User: Which surface does the binder cover on this target, a DUF3782 domain-containing protein from Candidatus Marsarchaeota?
Target sequence: MSLAEKLIEELEKSPELAERFKKIIQSAALDAIATEQRLLRSDFNRLLEEMKKIAQEQTKLRVDFTKIVEEQKSLREDFNKLREDFNKMLLEISELKKGYGRLERRIESTFNAMISGLTDLSKYAGLTLEDFTRKILENYLKGMGVLPSDRSLRSETIDSEQIDIFCEDPAIVGEVTAYAESTKEAEKLLKKASVVRQKLGKEPKKYLLVMTTNKQVYKDIQKISEENEIELIVGRVV
Starting binder, a 75-residue minibinder: MSREFIEEIFSEEEMDEIVDEFEERMGEELDEEEREFVLGMYAFASMFGFDREIAASSYDFFREVLEEFRRRRRR

Predicted starting complex, target first:
Amino acid sequence: MSLAEKLIEELEKSPELAERFKKIIQSAALDAIATEQRLLRSDFNRLLEEMKKIAQEQTKLRVDFTKIVEEQKSLREDFNKLREDFNKMLLEISELKKGYGRLERRIESTFNAMISGLTDLSKYAGLTLEDFTRKILENYLKGMGVLPSDRSLRSETIDSEQIDIFCEDPAIVGEVTAYAESTKEAEKLLKKASVVRQKLGKEPKKYLLVMTTNKQVYKDIQKISEENEIELIVGRVV
Amino acid sequence: MSREFIEEIFSEEEMDEIVDEFEERMGEELDEEEREFVLGMYAFASMFGFDREIAASSYDFFREVLEEFRRRRRR
């Protein structure tokens, strides 16, 4: 007879022993159930904590995604503006190229006009540029009362200095240039005026006639002319 | 003197006025070459800052130059 069969027989004989055995088993079962319930509650709490972490990460990712979309939109807008600015700059470069072409033609035209005019004056009238200009200035000064009607302007050489425009009484000195690249033309006139002053013993009236110059040189020559009492006559400022 | 150059300095109206005034003072008409030569002299004066009124004060001189142009052209 097995040990298990003997145990069953003894329990069937004694109600008191059966009740004690029942209480032991019920107590062990209740302890096992309590242990399982505690473990399930712990697992459930861990699961809840993990779900909260996932929910927080999902919220953070959604915020980050929204930021990325907004940044992509902003970058796209900036790129379109940069492209528009670049296209505007290309148009401005094209207009500058056209402007350079116009300026180059104007410079060539001015140079050709100077050559043509010098040729015409020499060929058909036997005049230099200085001769023509001197005579016009002479008539202008007579009209203003600066030069008496019985006086004239002429070219003269004094102490090896070639003077384009000269009168002794009233004392007048002038310089004629087709193109002034610097203030040197005013300086030449002042040197010639000094030579004339030494010879005549009086300060001459000074005239500087410039056919063409640029804006920067014009400002510099104008300043020197004002400082030294030079009458500046300029045809074209380019 | 280049016609294009003269046109850069003077309008068509200004050119006509210059020639008309010059012809009136001379008492005779200018041919096309003479008109262009006269306009060239005024353009040169303008290139040195002598405006049309100032250049007109040189009429006797411009006429002398024109007469020399006439003489040399016939040779």

Expert: It covers a largely hydrophobic, helical surface from about Ala113 to Tyr140, along with nearby strand and loop residues such as Leu209 and Met211. All structures and outcomes here are computed by structure prediction, with no laboratory measurement behind them.

User: Does changing the binder's Ser57 to Val and Phe69 to Leu sacrifice predicted binding strength?

Expert: Yes, predicted strength drops, so the starting design stays. Both sit in helix 4, where Ser57 grazes the target's Asn139 and Tyr140, and Phe69 rests against its Tyr124. This candidate cannot be placed reliably on the target, and neither edit can be blamed individually.

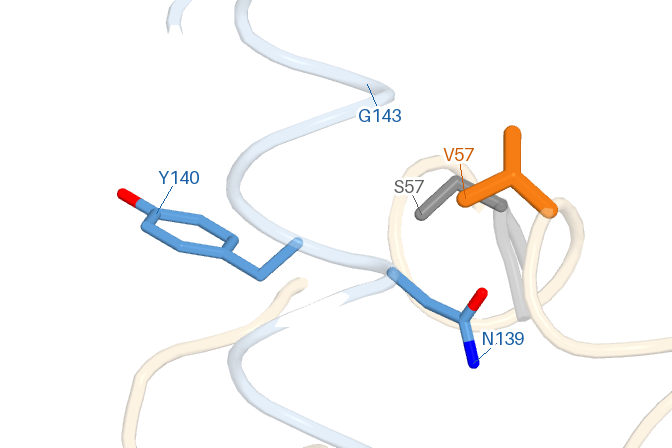
Ser57 to Val near target Asn139, Tyr140 and Gly143, with the old side chain gray, the new one orange and target residues blue. Here and below, any dashes link polar atoms that lie close in one sampled model; the text counts only contacts that most of the models share.

User: Should I expect Met41 to Leu to boost binding?

Expert: Yes, a large boost is predicted, making this the best design so far. In helix 3, Met41 lies against the target's Phe132, which leucine only brushes. However, the binder's Ala45 now meets Phe132, while its Val65 reaches target Ala125 and its Glu68 reaches Tyr124. The shorter side chain may let the surrounding helices settle closer.

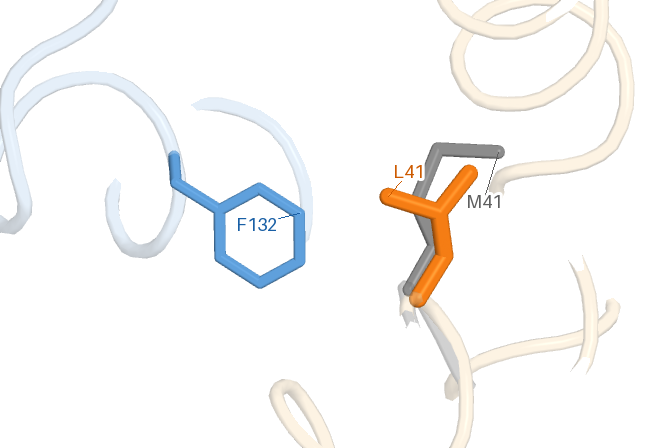
Met41 to Leu beside target Phe132.

User: Before I order Phe37 to Arg, is it predicted to hurt binding?

Expert: Yes, modelled binding suffers, and Phe37 stays. Either side chain at this helix 3 position touches the target's Tyr124, but with arginine the binder's Glu68 loses that tyrosine. An aromatic ring probably makes a better partner for it than a flexible, charged chain.

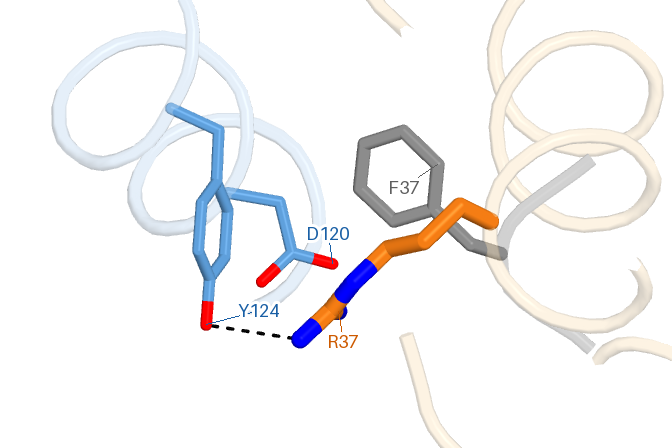
Phe37 to Arg near target Asp120 and Tyr124.

User: Would you expect Ser58 to Tyr to help the binder engage the target?

Expert: No, it should hinder engagement severely, so the edit is dropped. Ser58, in helix 4, sits against the target's Asn139 and hydrogen bonds to it. Tyrosine leaves the binding arrangement uncertain, perhaps because its ring is too large for the space.

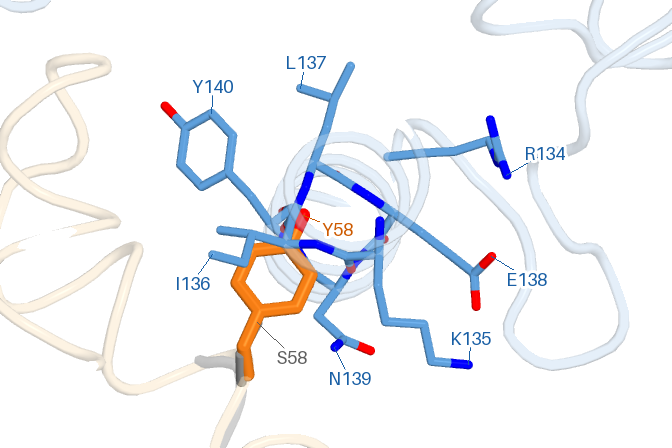
Ser58 to Tyr, overlaid on the earlier design's pose, with target Arg134 through Tyr140.

User: Is Ser57 to Gly with Glu68 to Lys a predicted gain or loss?

Expert: Seemingly a gain, and both edits enter the best design so far. Gly57 keeps a faint touch on the target's Asn139 but gives up the one on Tyr140. Further along helix 4, position 68 trades target Tyr124 for Ala125, which lysine's long hydrocarbon stem may suit. The credit cannot be divided between them.

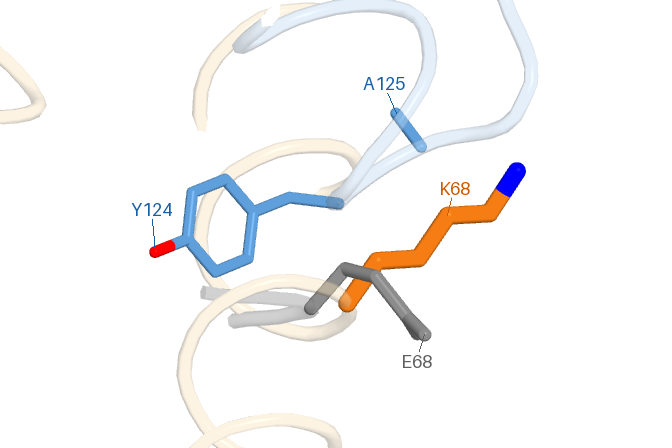
Glu68 to Lys beside target Tyr124 and Ala125.

User: With Phe44 to Val and Ser58 to Gln, would the modelled binder hold on more firmly?

Expert: No, much less firmly in the model, and neither is kept. From helix 3, Phe44 spans the target's Gly117, Leu118, Leu121, Leu129, Phe132 and Met211, whereas valine reaches only Phe132. Gln58 still hydrogen bonds to target Asn139 and adds a bond to the Ile136 backbone. An underfilled hydrophobic pocket is a plausible cause, though glutamine's bulk could also contribute.

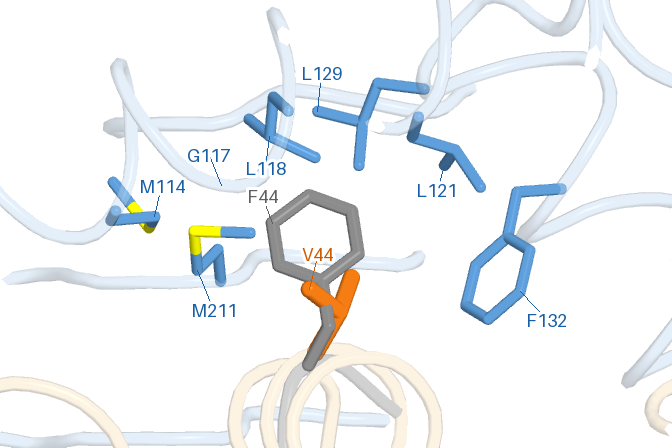
Phe44 to Val among target Met114, Gly117, Leu118, Leu121, Leu129, Phe132 and Met211.

User: Does Glu8 to Met with Phe37 to Leu sacrifice predicted strength?

Expert: Yes, the predicted sacrifice is large, and both are discarded. Glu8, in helix 1, skims the target's Ser109 and Arg236, while methionine leans on Thr110 instead. Leu37 lacks Phe37's steady contact with target Tyr124. Losing either the negative charge or the ring could be responsible.

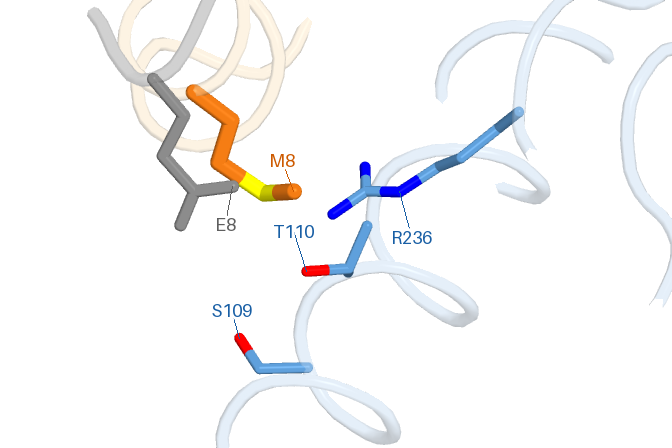
Glu8 to Met near target Ser109, Thr110 and Arg236.

User: Should I expect Phe5 to Tyr to boost binding?

Expert: No, expect essentially no change, so Phe5 stays. Both rings rest on the target's Ala113 from helix 1, suggesting that the added hydroxyl is tolerated but contributes little.

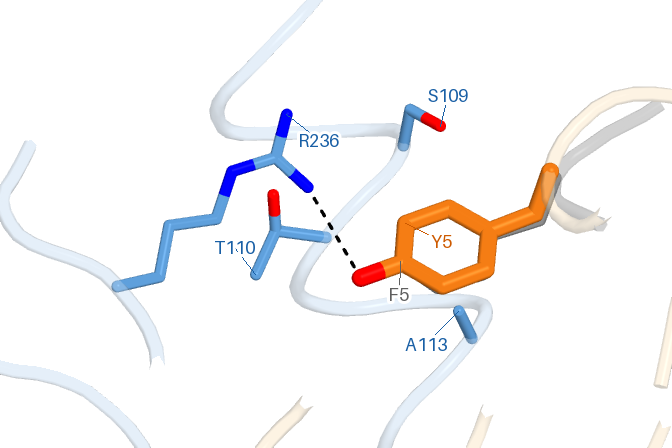
Phe5 to Tyr near target Ser109, Thr110, Ala113 and Arg236.

User: Before I order Ser58 to His, is it predicted to hurt binding?

Expert: Yes, predicted binding suffers badly, and serine remains. Histidine keeps the hydrogen bond to the target's Asn139 and adds contact with Ile136. Elsewhere contacts shift, with the binder's Met47 leaving target Met114 and its Phe48 leaving Val176. Every larger residue tried at 58 belongs to a much poorer candidate, so small size seems to matter beyond the hydrogen bond.

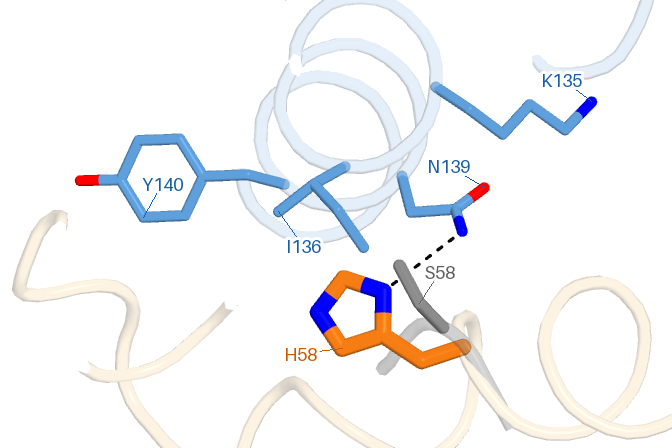
Ser58 to His beside target Lys135, Ile136, Asn139 and Tyr140.

User: Would you expect Phe61 to Ile to help engagement?

Expert: No, it should hinder engagement greatly, and it is not kept. Phe61 projects from helix 4 among the target's Leu127, Phe132, Lys135 and Ile136. Isoleucine yields no dependable placement of the binder, possibly because a short, branched chain cannot fill in for a flat ring.

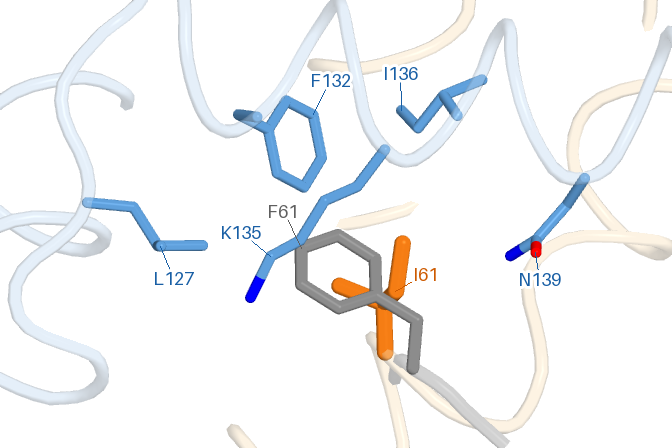
Phe61 to Ile among target Leu127, Phe132, Lys135, Ile136 and Asn139.

User: Is Glu8 to Gln with Val65 to Lys a predicted gain or loss?

Expert: Seemingly a large loss, so neither carries forward. Gln8 stays loosely near the target's Arg236 but has no charge to attract it. In helix 4, Val65 touches target Ala125, whereas Lys65 meets Leu127, and the binder's Lys68 loses Ala125 too. Placing a charge beside hydrophobic residues may be costly, but the two effects cannot be separated.

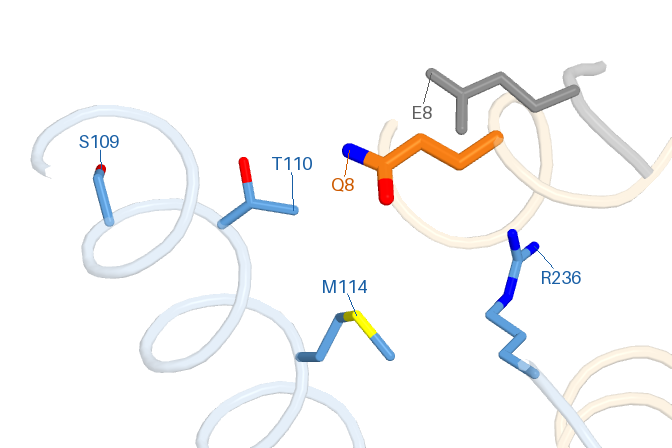
Glu8 to Gln near target Ser109, Thr110, Met114 and Arg236.

User: With Phe61 to Tyr, would the modelled binder hold on more firmly?

Expert: No, far less firmly by prediction, and Phe61 stays. Tyrosine retains the target's Phe132 and Lys135 but loses Leu127 and Ile136. Its hydroxyl may push the ring out of a snug, mostly nonpolar site.

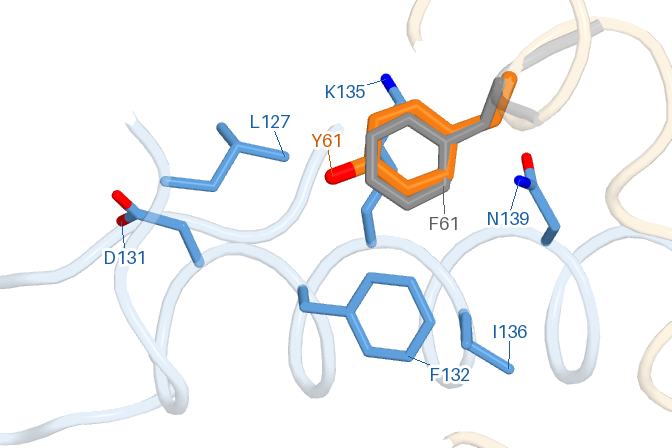
Phe61 to Tyr among target Leu127, Asp131, Phe132, Lys135, Ile136 and Asn139.

User: Does Phe61 to Trp sacrifice predicted strength?

Expert: Yes, a great deal in the model, so it is set aside. Tryptophan keeps all of phenylalanine's partners, and the binder's Glu8 gains a salt bridge to target Arg106. Yet binder Phe37 loses target Tyr124, and Phe44 loses Leu129. The larger ring may fit only by disturbing the rest of the interface.

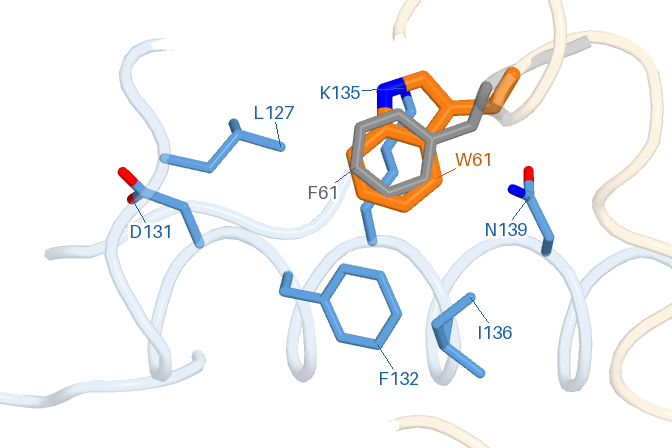
Phe61 to Trp among target Leu127, Asp131, Phe132, Lys135, Ile136 and Asn139.

User: Should I expect Ala45 to Pro to boost binding?

Expert: No, expect a steep decline, and Ala45 stays. Alanine touches the target's Phe132, while proline meets Ile136 instead. The binder's nearby Phe48 and Phe50 lose target Val176 and Thr133, respectively, although Phe50 gains Tyr140. Proline cannot donate a backbone hydrogen bond and probably distorts helix 3.

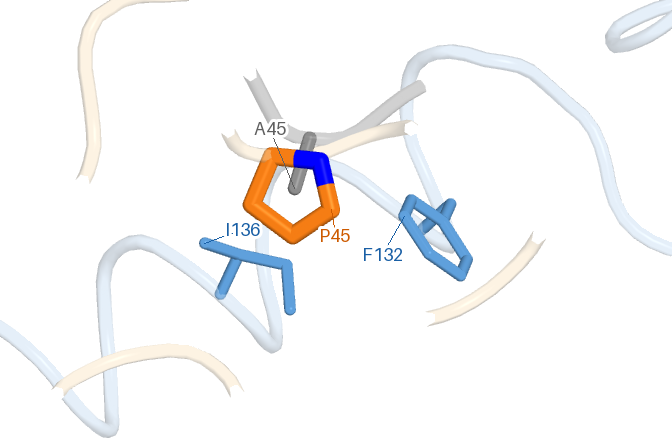
Ala45 to Pro beside target Phe132 and Ile136.

User: Before I order Ala45 to Arg with Phe61 to Leu, is the pair predicted to hurt binding?

Expert: Yes, modelled binding suffers heavily, and neither is kept. Both original residues touch the target's Phe132, and the candidate has no trustworthy bound arrangement. Arginine could crowd that spot and leucine could underfill it, but this pair alone cannot say which matters.

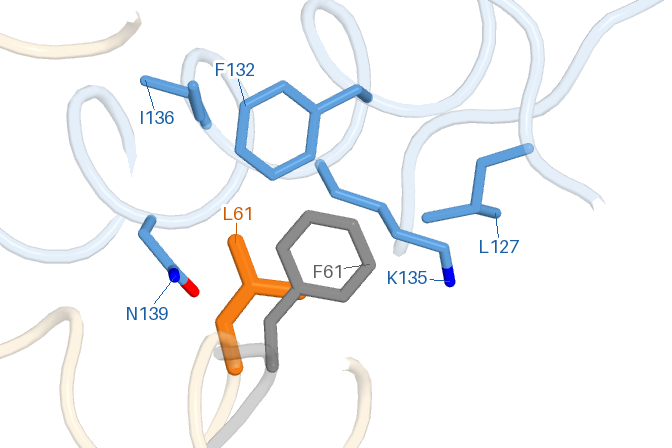
Phe61 to Leu, one of the paired edits, near target Leu127, Phe132, Lys135, Ile136 and Asn139.

User: Would you expect Phe61 to Leu alone to help engagement?

Expert: No, it should hinder engagement sharply, so Phe61 remains. Leucine keeps only the target's Lys135, giving up Leu127, Phe132 and Ile136. This edit therefore suffices for a large predicted loss without Arg45. With smaller and larger replacements all faring poorly, the site appears to need phenylalanine's particular shape.

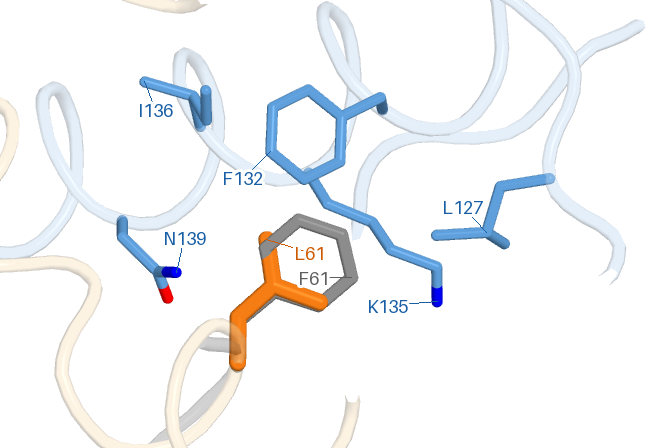
Phe61 to Leu on its own, near target Leu127, Phe132, Lys135, Ile136 and Asn139.

User: Is Glu8 to Ala a predicted gain or loss?

Expert: Seemingly a large loss, and Glu8 stays. Alanine makes no lasting contact with the target, while binder Met1 loses its backbone hydrogen bond to target Ser116 and Phe50 loses Thr133. Glu8's light contacts hardly explain so large an effect. Attraction to the target's Arg236 is one possibility, since the methionine and glutamine candidates also remove the charge.

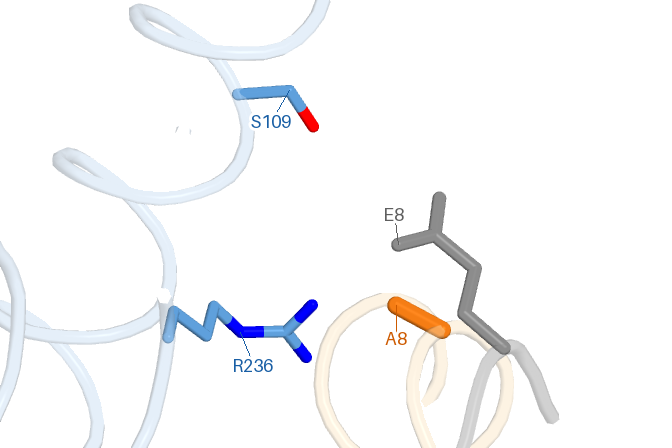
Glu8 to Ala near target Ser109 and Arg236.

User: With Phe48 to Leu, would the modelled binder hold on more firmly?

Expert: Yes, more firmly by prediction, and this becomes the best design so far. Leucine, in helix 3, keeps the target's Leu129, Thr133 and Met211, gives up Val176, Leu209 and Val210, and gains Phe132. The binder's Ser58 sits less closely against target Asn139 but keeps its hydrogen bond. A compact hydrophobic side chain may seat better here despite its shorter reach.

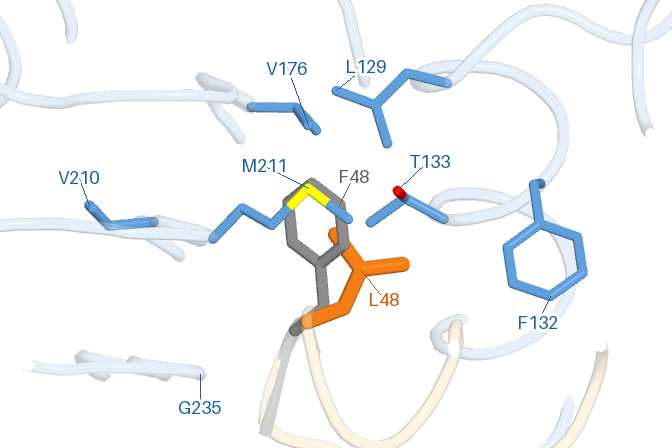
Phe48 to Leu among target Leu129, Phe132, Thr133, Val176, Val210, Met211 and Gly235.

User: Which design is best overall?

Expert: The one combining Met41 to Leu, Ser57 to Gly, Glu68 to Lys and Phe48 to Leu. It is predicted to bind far better than the start, with a confidently modelled interface in which its Glu8 forms a salt bridge to the target's Arg236.
Final sequence: MSREFIEEIFSEEEMDEIVDEFEERMGEELDEEEREFVLGLYAFASMLGFDREIAAGSYDFFREVLEKFRRRRRR

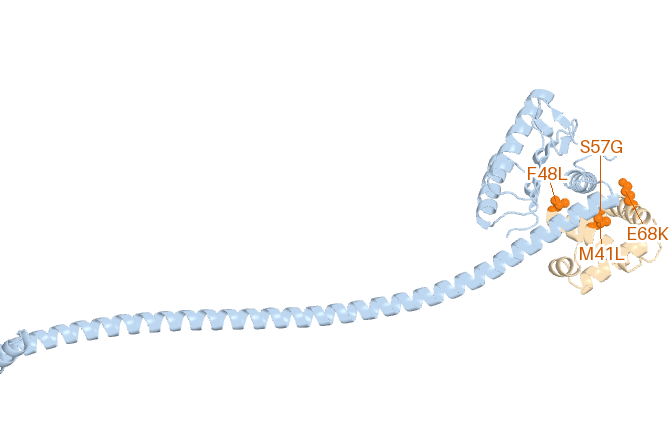
The whole final complex, with the target pale blue, the binder pale orange and side chains that differ from the start as orange spheres.

User: What does this target want from a binder?

Expert: The predictions favor a closely fitted hydrophobic face around the target's Phe132. On the binder, that means phenylalanine at 61, leucine at 41 and 48, alanine at 45 and probably a large ring at 44. Met47, Phe50, Ile54 and Phe62 extend that face, though their alternatives are untested.

Around it, they favor Phe37 against the target's Tyr124, where Phe69 and Arg72 also sit, a small serine at 58 for target Asn139, and glutamate at 8 near target Arg236. Gly57 and Lys68 are supported only as a pair, and position 5 accepts phenylalanine or tyrosine.

They argue against resizing the ring at 61, adding bulk at 58, putting proline at 45 or arginine at 37, and removing the charge at 8. At this surface, fit appears to matter more than how many target residues a side chain touches.